# Side-chain replacements in a minibinder against a Bacillus DUF3055 protein

The target is a DUF3055 domain-containing protein from Bacillus.

Target sequence: MFDYLYQTTEDTKVHHVGFVTNDFRYDLALIYTNQFFGKTMILCIQSGTSALFDHSDLDDIDMVQSVFKLRTPQEAAEIANFLRYQISNLPFENQY

Starting binder sequence: SNEEYGYSVEEIARYAIPVFQVIGVVVRETGDEEEAERRGFEKVEELARENGLSERAEQILKQMAQQFVAEAMKRLAAANH

Every structure and binding outcome here comes from computation, and none has been measured.

## Helix 3 and the target's aromatic loop

Round 1 puts aspartate in place of the binder's Tyr7, serine in place of Ile60 and threonine in place of Gln63. Tyr7 rests on target Ile45 and hydrogen-bonds to its backbone, Ile60 covers target Gly48, and Gln63 hydrogen-bonds to target Ser50. Predicted binding is far weaker, and the starting design remains the current lead. The variant cannot be placed reliably, perhaps because shorter polar side chains sacrifice too much packing.

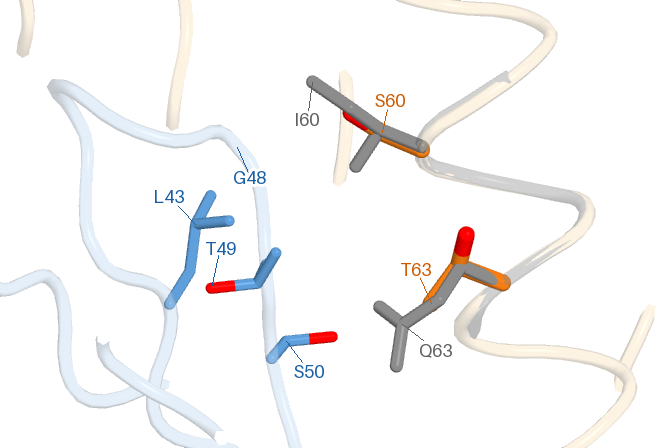
Ser60 and Thr63 overlaid on the earlier pose near target Gly48 and Ser50, with old side chains gray, new ones orange and target residues blue. The close-ups each come from a single predicted structure, whose polar contacts are dashed; the description keeps to bonds found in a majority of the models.

Round 2 tries isoleucine in place of Lys43, lysine in place of Arg56 and glutamate in place of Arg75. Lys43, in binder helix 2, has no regular partner, while the arginines hydrogen-bond to the target backbone at Ser47 and Phe37, respectively. Predicted binding is about the same, so nothing is kept. Both hydrogen bonds disappear, though Glu75 stays against Phe37. New contacts, including Ile43 with target Phe2, may compensate.

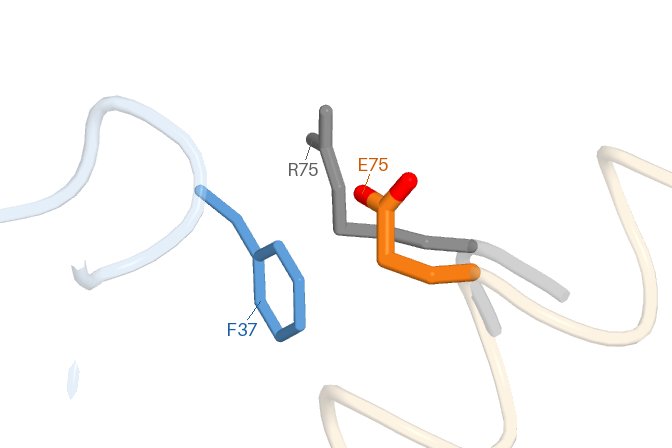
Glutamate in place of Arg75, beside target Phe37.

Round 3 puts tryptophan in place of Phe20, a helix 1 residue lying against target Phe36. Predicted binding is stronger, and this becomes the current lead. Trp20 spans target Phe36 and Phe37 and hydrogen-bonds to the backbone of target Gln35, while binder Gln21 also bonds to Gln35. The indole probably suits this loop because it combines a broader aromatic face with a hydrogen-bond donor.

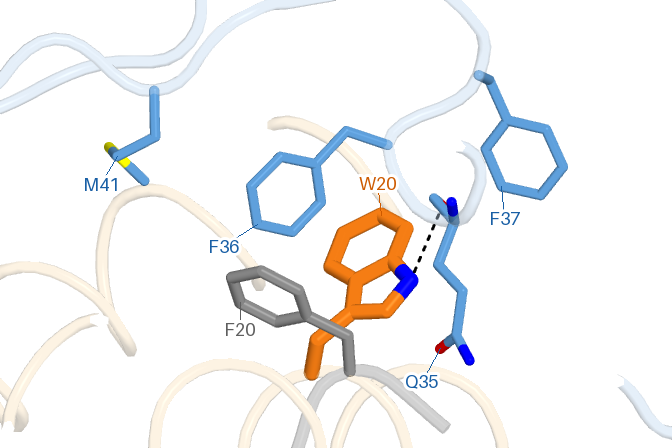
Tryptophan in place of Phe20, with target Gln35, Phe36 and Phe37.

## Helices 1 and 3 along the target's strands

In round 4, glutamate goes in place of Val9, threonine in place of Ala13 and serine in place of Ile60. Val9 nestles among target His16, Ala29 and Ile45, Ala13 meets target Ile31, and Ile60 meets target Gly48. The result is much weaker predicted binding, with no dependable pose. Burying charged or polar groups against this largely nonpolar surface is a plausible cause.

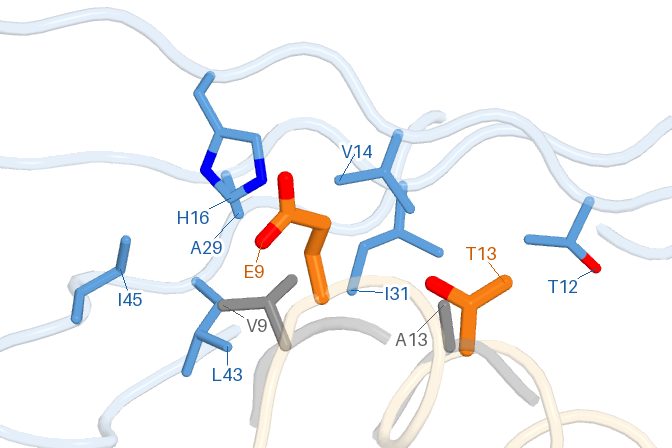
Glu9 and Thr13 overlaid on the earlier pose, near target His16, Ala29 and Ile31.

Round 5 tests histidine in place of Gln63, which touches target Thr49 and hydrogen-bonds to the backbone and side chain of target Ser50. Predicted binding hardly moves, and glutamine stays. His63 keeps the backbone bond and lies against both residues, so its ring may make up for the lost side-chain bond.

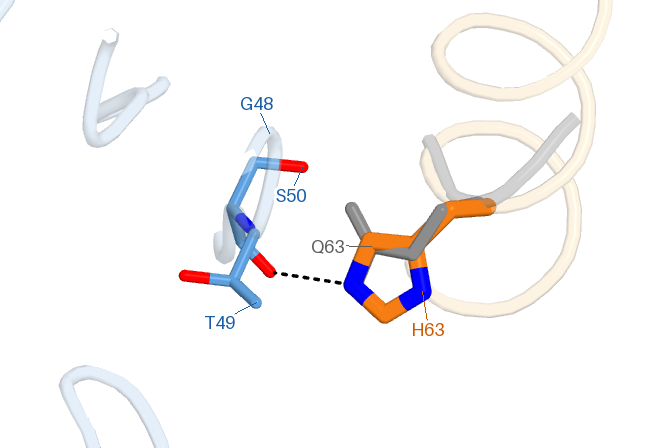
Histidine in place of Gln63, by target Thr49 and Ser50.

Round 6 brings alanine in place of Val9, valine in place of Ile60 and valine in place of Gln67. On the target, Val9 contacts His16, Ala29 and Ile45, Ile60 contacts Gly48, and Gln67 contacts Ala51. Predicted binding strengthens, and all three replacements join Trp20 in the current lead.

Ala9 only grazes the surface, Val60 still covers Gly48, and Val67 reaches target Leu52 as well as Ala51. Binder Glu10 gains a hydrogen bond to target His16, and binder Ile12 meets target Leu43. Smaller side chains may let the helices settle more snugly, though no single replacement can take the credit.

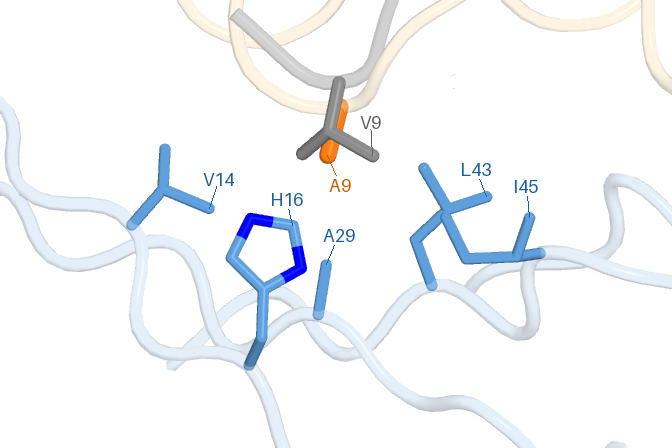
Alanine in place of Val9, facing target His16, Ala29 and Ile45.

Round 7 puts tryptophan in place of Tyr7, glycine in place of Ala13 and aspartate in place of Glu71. Tyr7 holds target Ile45, Ala13 touches target Ile31, and Glu71 lies on target Leu52 while forming a salt bridge with target Lys39. Binding is predicted to be far weaker. No reliable pose emerges, so contacts cannot show which replacement is responsible.

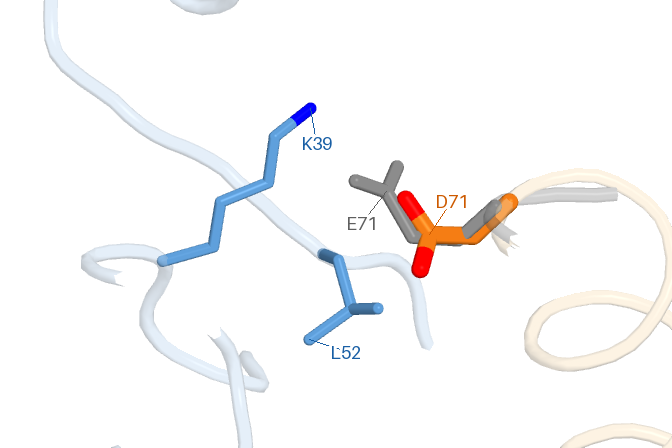
Aspartate in place of Glu71, overlaid on the earlier pose near target Lys39 and Leu52.

Round 8 combines threonine in place of Tyr5, valine in place of Ala13 and aspartate in place of Glu71. On the target, Tyr5 covers Ile45 and Gln46, Ala13 meets Ile31, and Glu71 meets Lys39 and Leu52. Predicted binding weakens sharply. Thr5 loses Gln46, and Asp71 loses Lys39, probably for lack of reach. Val13 adds target Val14, but its bulk may nudge helix 1, since binder Ile17 loses target Phe36 and Trp20 loses its backbone bond to target Gln35.

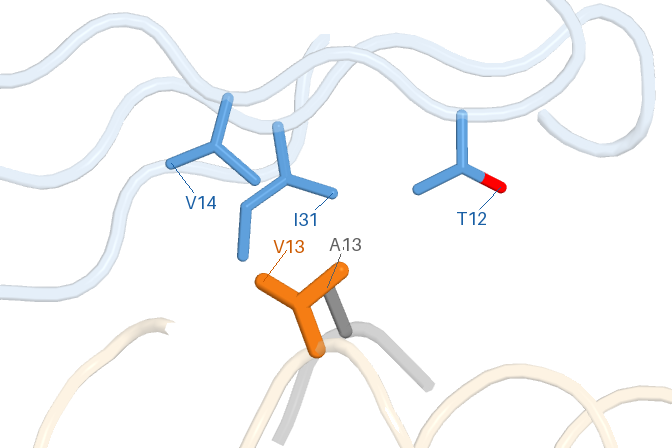
Valine in place of Ala13, with target Thr12, Val14 and Ile31.

Round 9 introduces arginine in place of Glu10, glutamate in place of Arg56 and histidine in place of Glu71. The outgoing residues make polar links to the target's His16, Ser47 backbone and Lys39, respectively. Predicted binding is much weaker, and the binder's position is uncertain. Reversing or removing these charges together may disrupt pairings across the interface.

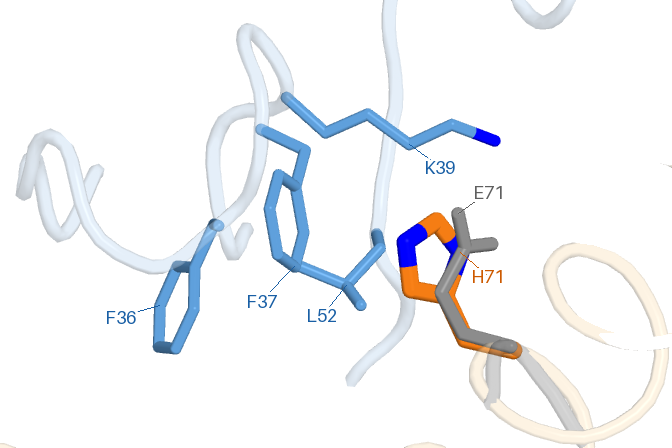
Histidine in place of Glu71, overlaid on the earlier pose by target Lys39 and Leu52.

For round 10, methionine goes in place of Ala9, and threonine in place of both Val60 and Met64. Ala9 skims the target around Ala29, Val60 covers target Gly48, and Met64 meets target Met41. Predicted binding comes out far weaker.

Met9 contacts a broad target patch including His16, Asp27 and Leu43, while Thr60 and Thr64 hydrogen-bond to target Gly48 and Ser50. However, binder Arg56 loses its bond to target Ser47, and Gln63 its bond to the Ser50 side chain. The added contacts may come at the expense of a better overall fit.

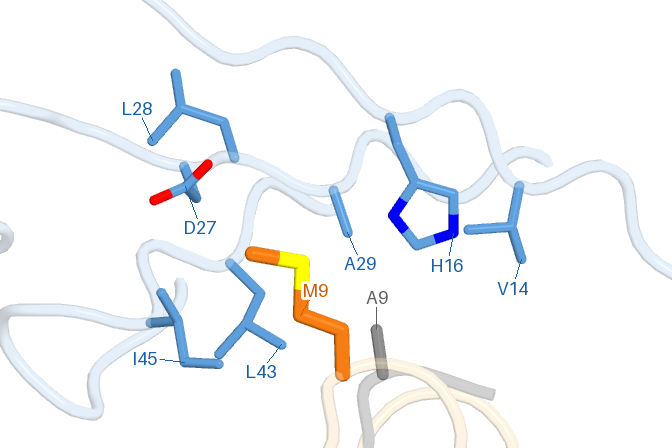
Methionine in place of Ala9, among target His16, Asp27, Ala29 and Leu43.

Round 11 uses glycine in place of Ala13, alanine in place of Val67 and glutamine in place of Glu71. The old target partners are Ile31 for Ala13, Ala51 and Leu52 for Val67, and Lys39 and Leu52 for Glu71. Predicted binding is essentially unchanged, and the current lead stands.

Gly13 makes a backbone hydrogen bond to target Thr12, Ala67 has only glancing contacts, and Gln71 keeps both partners without the salt bridge. Length may therefore matter more than charge at position 71, although new helix 1 contacts could mask a cost.

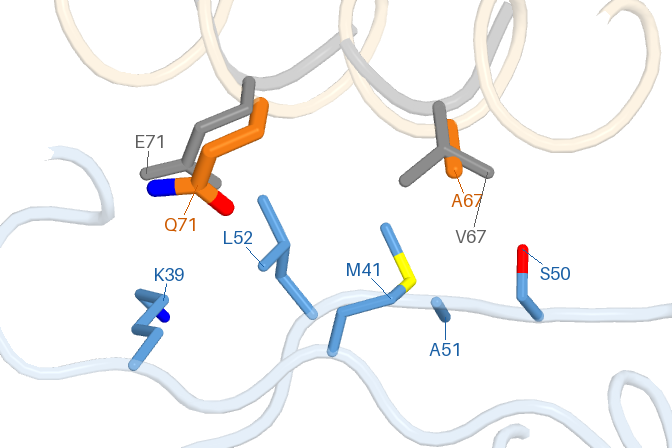
Alanine in place of Val67 and glutamine in place of Glu71, near target Lys39, Ala51 and Leu52.

Round 12 puts methionine in place of Val60, which sits over target Gly48. This alone makes predicted binding far weaker. Met60 touches target Leu43, Gly48 and Thr49, but binder Arg56 loses its backbone bond to target Ser47. Space here is probably limited, so a long side chain may prop helix 3 away from the loop.

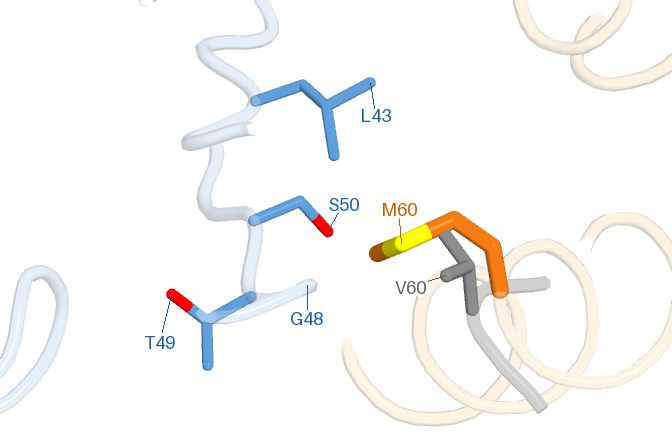
Methionine in place of Val60, against target Leu43, Gly48 and Thr49.

## The interface edges near the binder's two ends

Round 13 tries tyrosine in place of Glu10, tryptophan in place of Ile12 and leucine in place of Arg75. On the target, Glu10 touches Val14 and bonds to His16, Ile12 meets Leu43, and Arg75 holds Phe37. Predicted binding is far weaker, with no trustworthy pose. The large rings may crowd helix 1 against the strands.

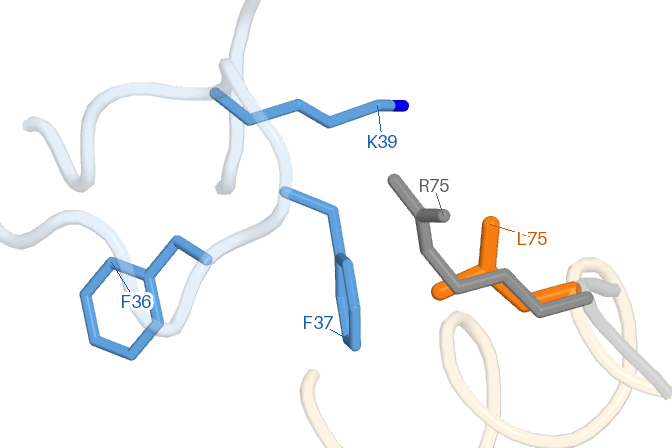
Leucine in place of Arg75, overlaid on the earlier pose beside target Phe37.

Round 14 puts phenylalanine in place of Tyr7, arginine in place of Glu71 and tryptophan in place of Arg75. Tyr7 and Arg75 bond to the target backbone at Ile45 and Phe37, and Glu71 pairs with target Lys39. Predicted binding drops steeply, and no clear placement emerges. Possible causes include the missing tyrosine hydroxyl and repulsion between Arg71 and Lys39.

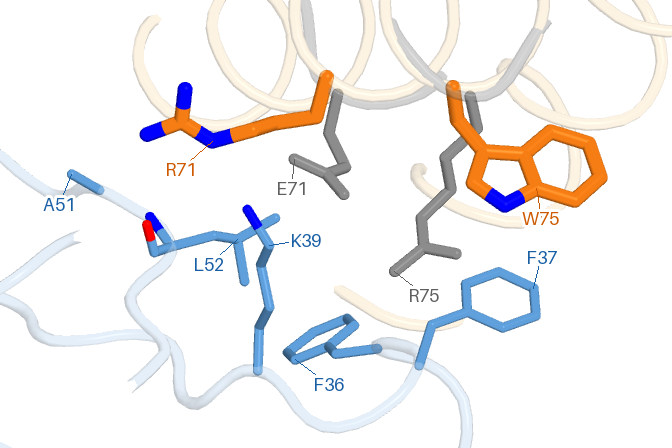
Arg71 and Trp75 overlaid on the earlier pose, near target Phe37 and Lys39.

Round 15 brings methionine in place of Phe68, asparagine in place of Ala72 and histidine in place of Arg75. Phe68 contacts target Phe36, Met41 and Leu52, Ala72 has no consistent partner, and Arg75 lies on target Phe37 and bonds to its backbone. Predicted binding is stronger, making this the current lead.

Met68 retains Phe36 and Met41, while Asn72 and His75 both rest on Phe37. Binder Val60 gains target Leu43, and Val67 gains Met41. Positions 20 and 75 lose their hydrogen bonds to the target backbone, so better packing along helix 3 is the likelier explanation, with the credit belonging to the set.

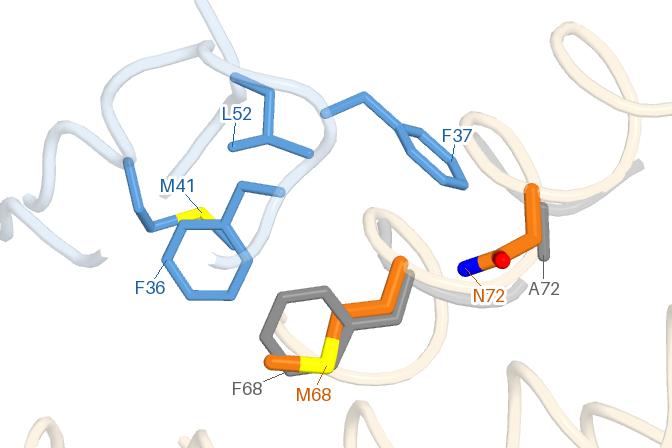
Methionine in place of Phe68 and asparagine in place of Ala72, with target Phe36, Phe37 and Met41.

Round 16 tests methionine in place of Tyr5, lysine in place of Glu10 and glutamine in place of Lys74. Tyr5 covers target Ile45 and Gln46, Glu10 bonds to target His16, and Lys74 sits near the similarly charged target Lys39. Much weaker predicted binding follows. The binder shifts, and none of the new residues keeps a stable contact. Any relief of repulsion seems outweighed by the losses at positions 5 and 10.

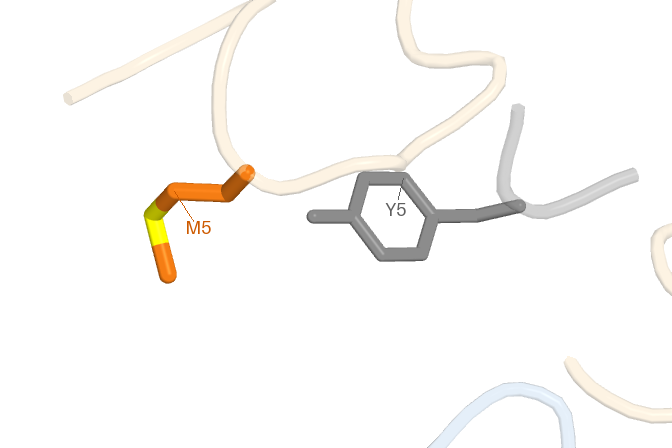
Methionine in place of Tyr5, with the old binder overlaid on the new pose and no target residue near enough to draw.

Round 17 puts phenylalanine in place of both Arg56 and Val67, and leucine in place of Glu71. On the target, Arg56 bonds to the Ser47 backbone, Val67 fits against Met41, Ala51 and Leu52, and Glu71 contacts Phe37, Lys39 and Leu52. Predicted binding is far weaker, and the pose is unresolved. A ring may be too large at position 67, and the other replacements cannot make the original polar links.

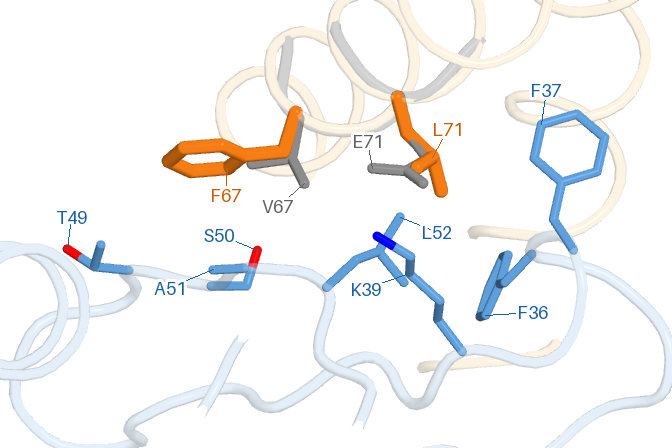
Phe67 and Leu71 overlaid on the earlier pose, near target Lys39, Ala51 and Leu52.

## The whole interface

The best design comes from round 15, with predicted binding far stronger than at the start. It carries the replacements Ala9, Trp20, Val60, Val67, Met68, Asn72 and His75.

Final binder sequence: SNEEYGYSAEEIARYAIPVWQVIGVVVRETGDEEEAERRGFEKVEELARENGLSERAEQVLKQMAQVMVAENMKHLAAANH

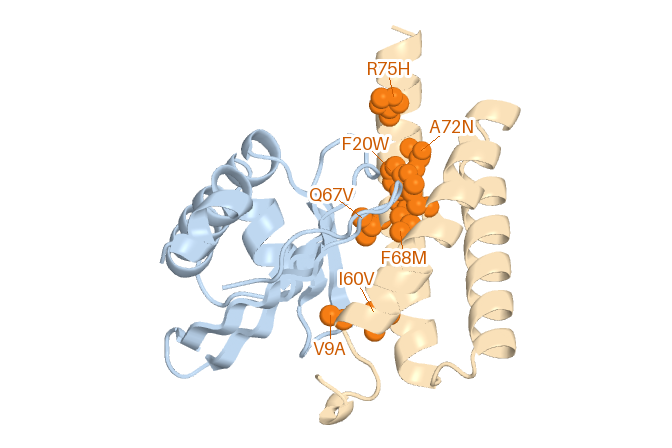
The final complex, with the target pale blue, the binder pale orange and side chains that differ from the start as orange spheres.

The predictions favor tryptophan at binder position 20 against the target's Gln35–Phe37 loop, the only gain traced to a single replacement. Met68, Asn72 and His75 are favored together beside that loop. Across the target's strands and Gly48, they favor compact nonpolar residues, namely alanine at 9 and 13 and valine at 60 and 67, with binder Ile12, Ile17 and Met64 completing the packing.

Around this core, the favored binder keeps Tyr5 and Tyr7 on target Ile45, Glu10 at target His16, Arg56 at target Ser47, and glutamine or histidine at 63 for target Ser50. Position 71 suits glutamate, or perhaps glutamine, long enough to reach target Lys39.

The clearest thing to avoid is a long side chain such as methionine at 60. Combined replacements also argue, less directly, against small polar residues there, bulk or charge at 9, large rings at 12 or 67, and positive charge at 10 or 71.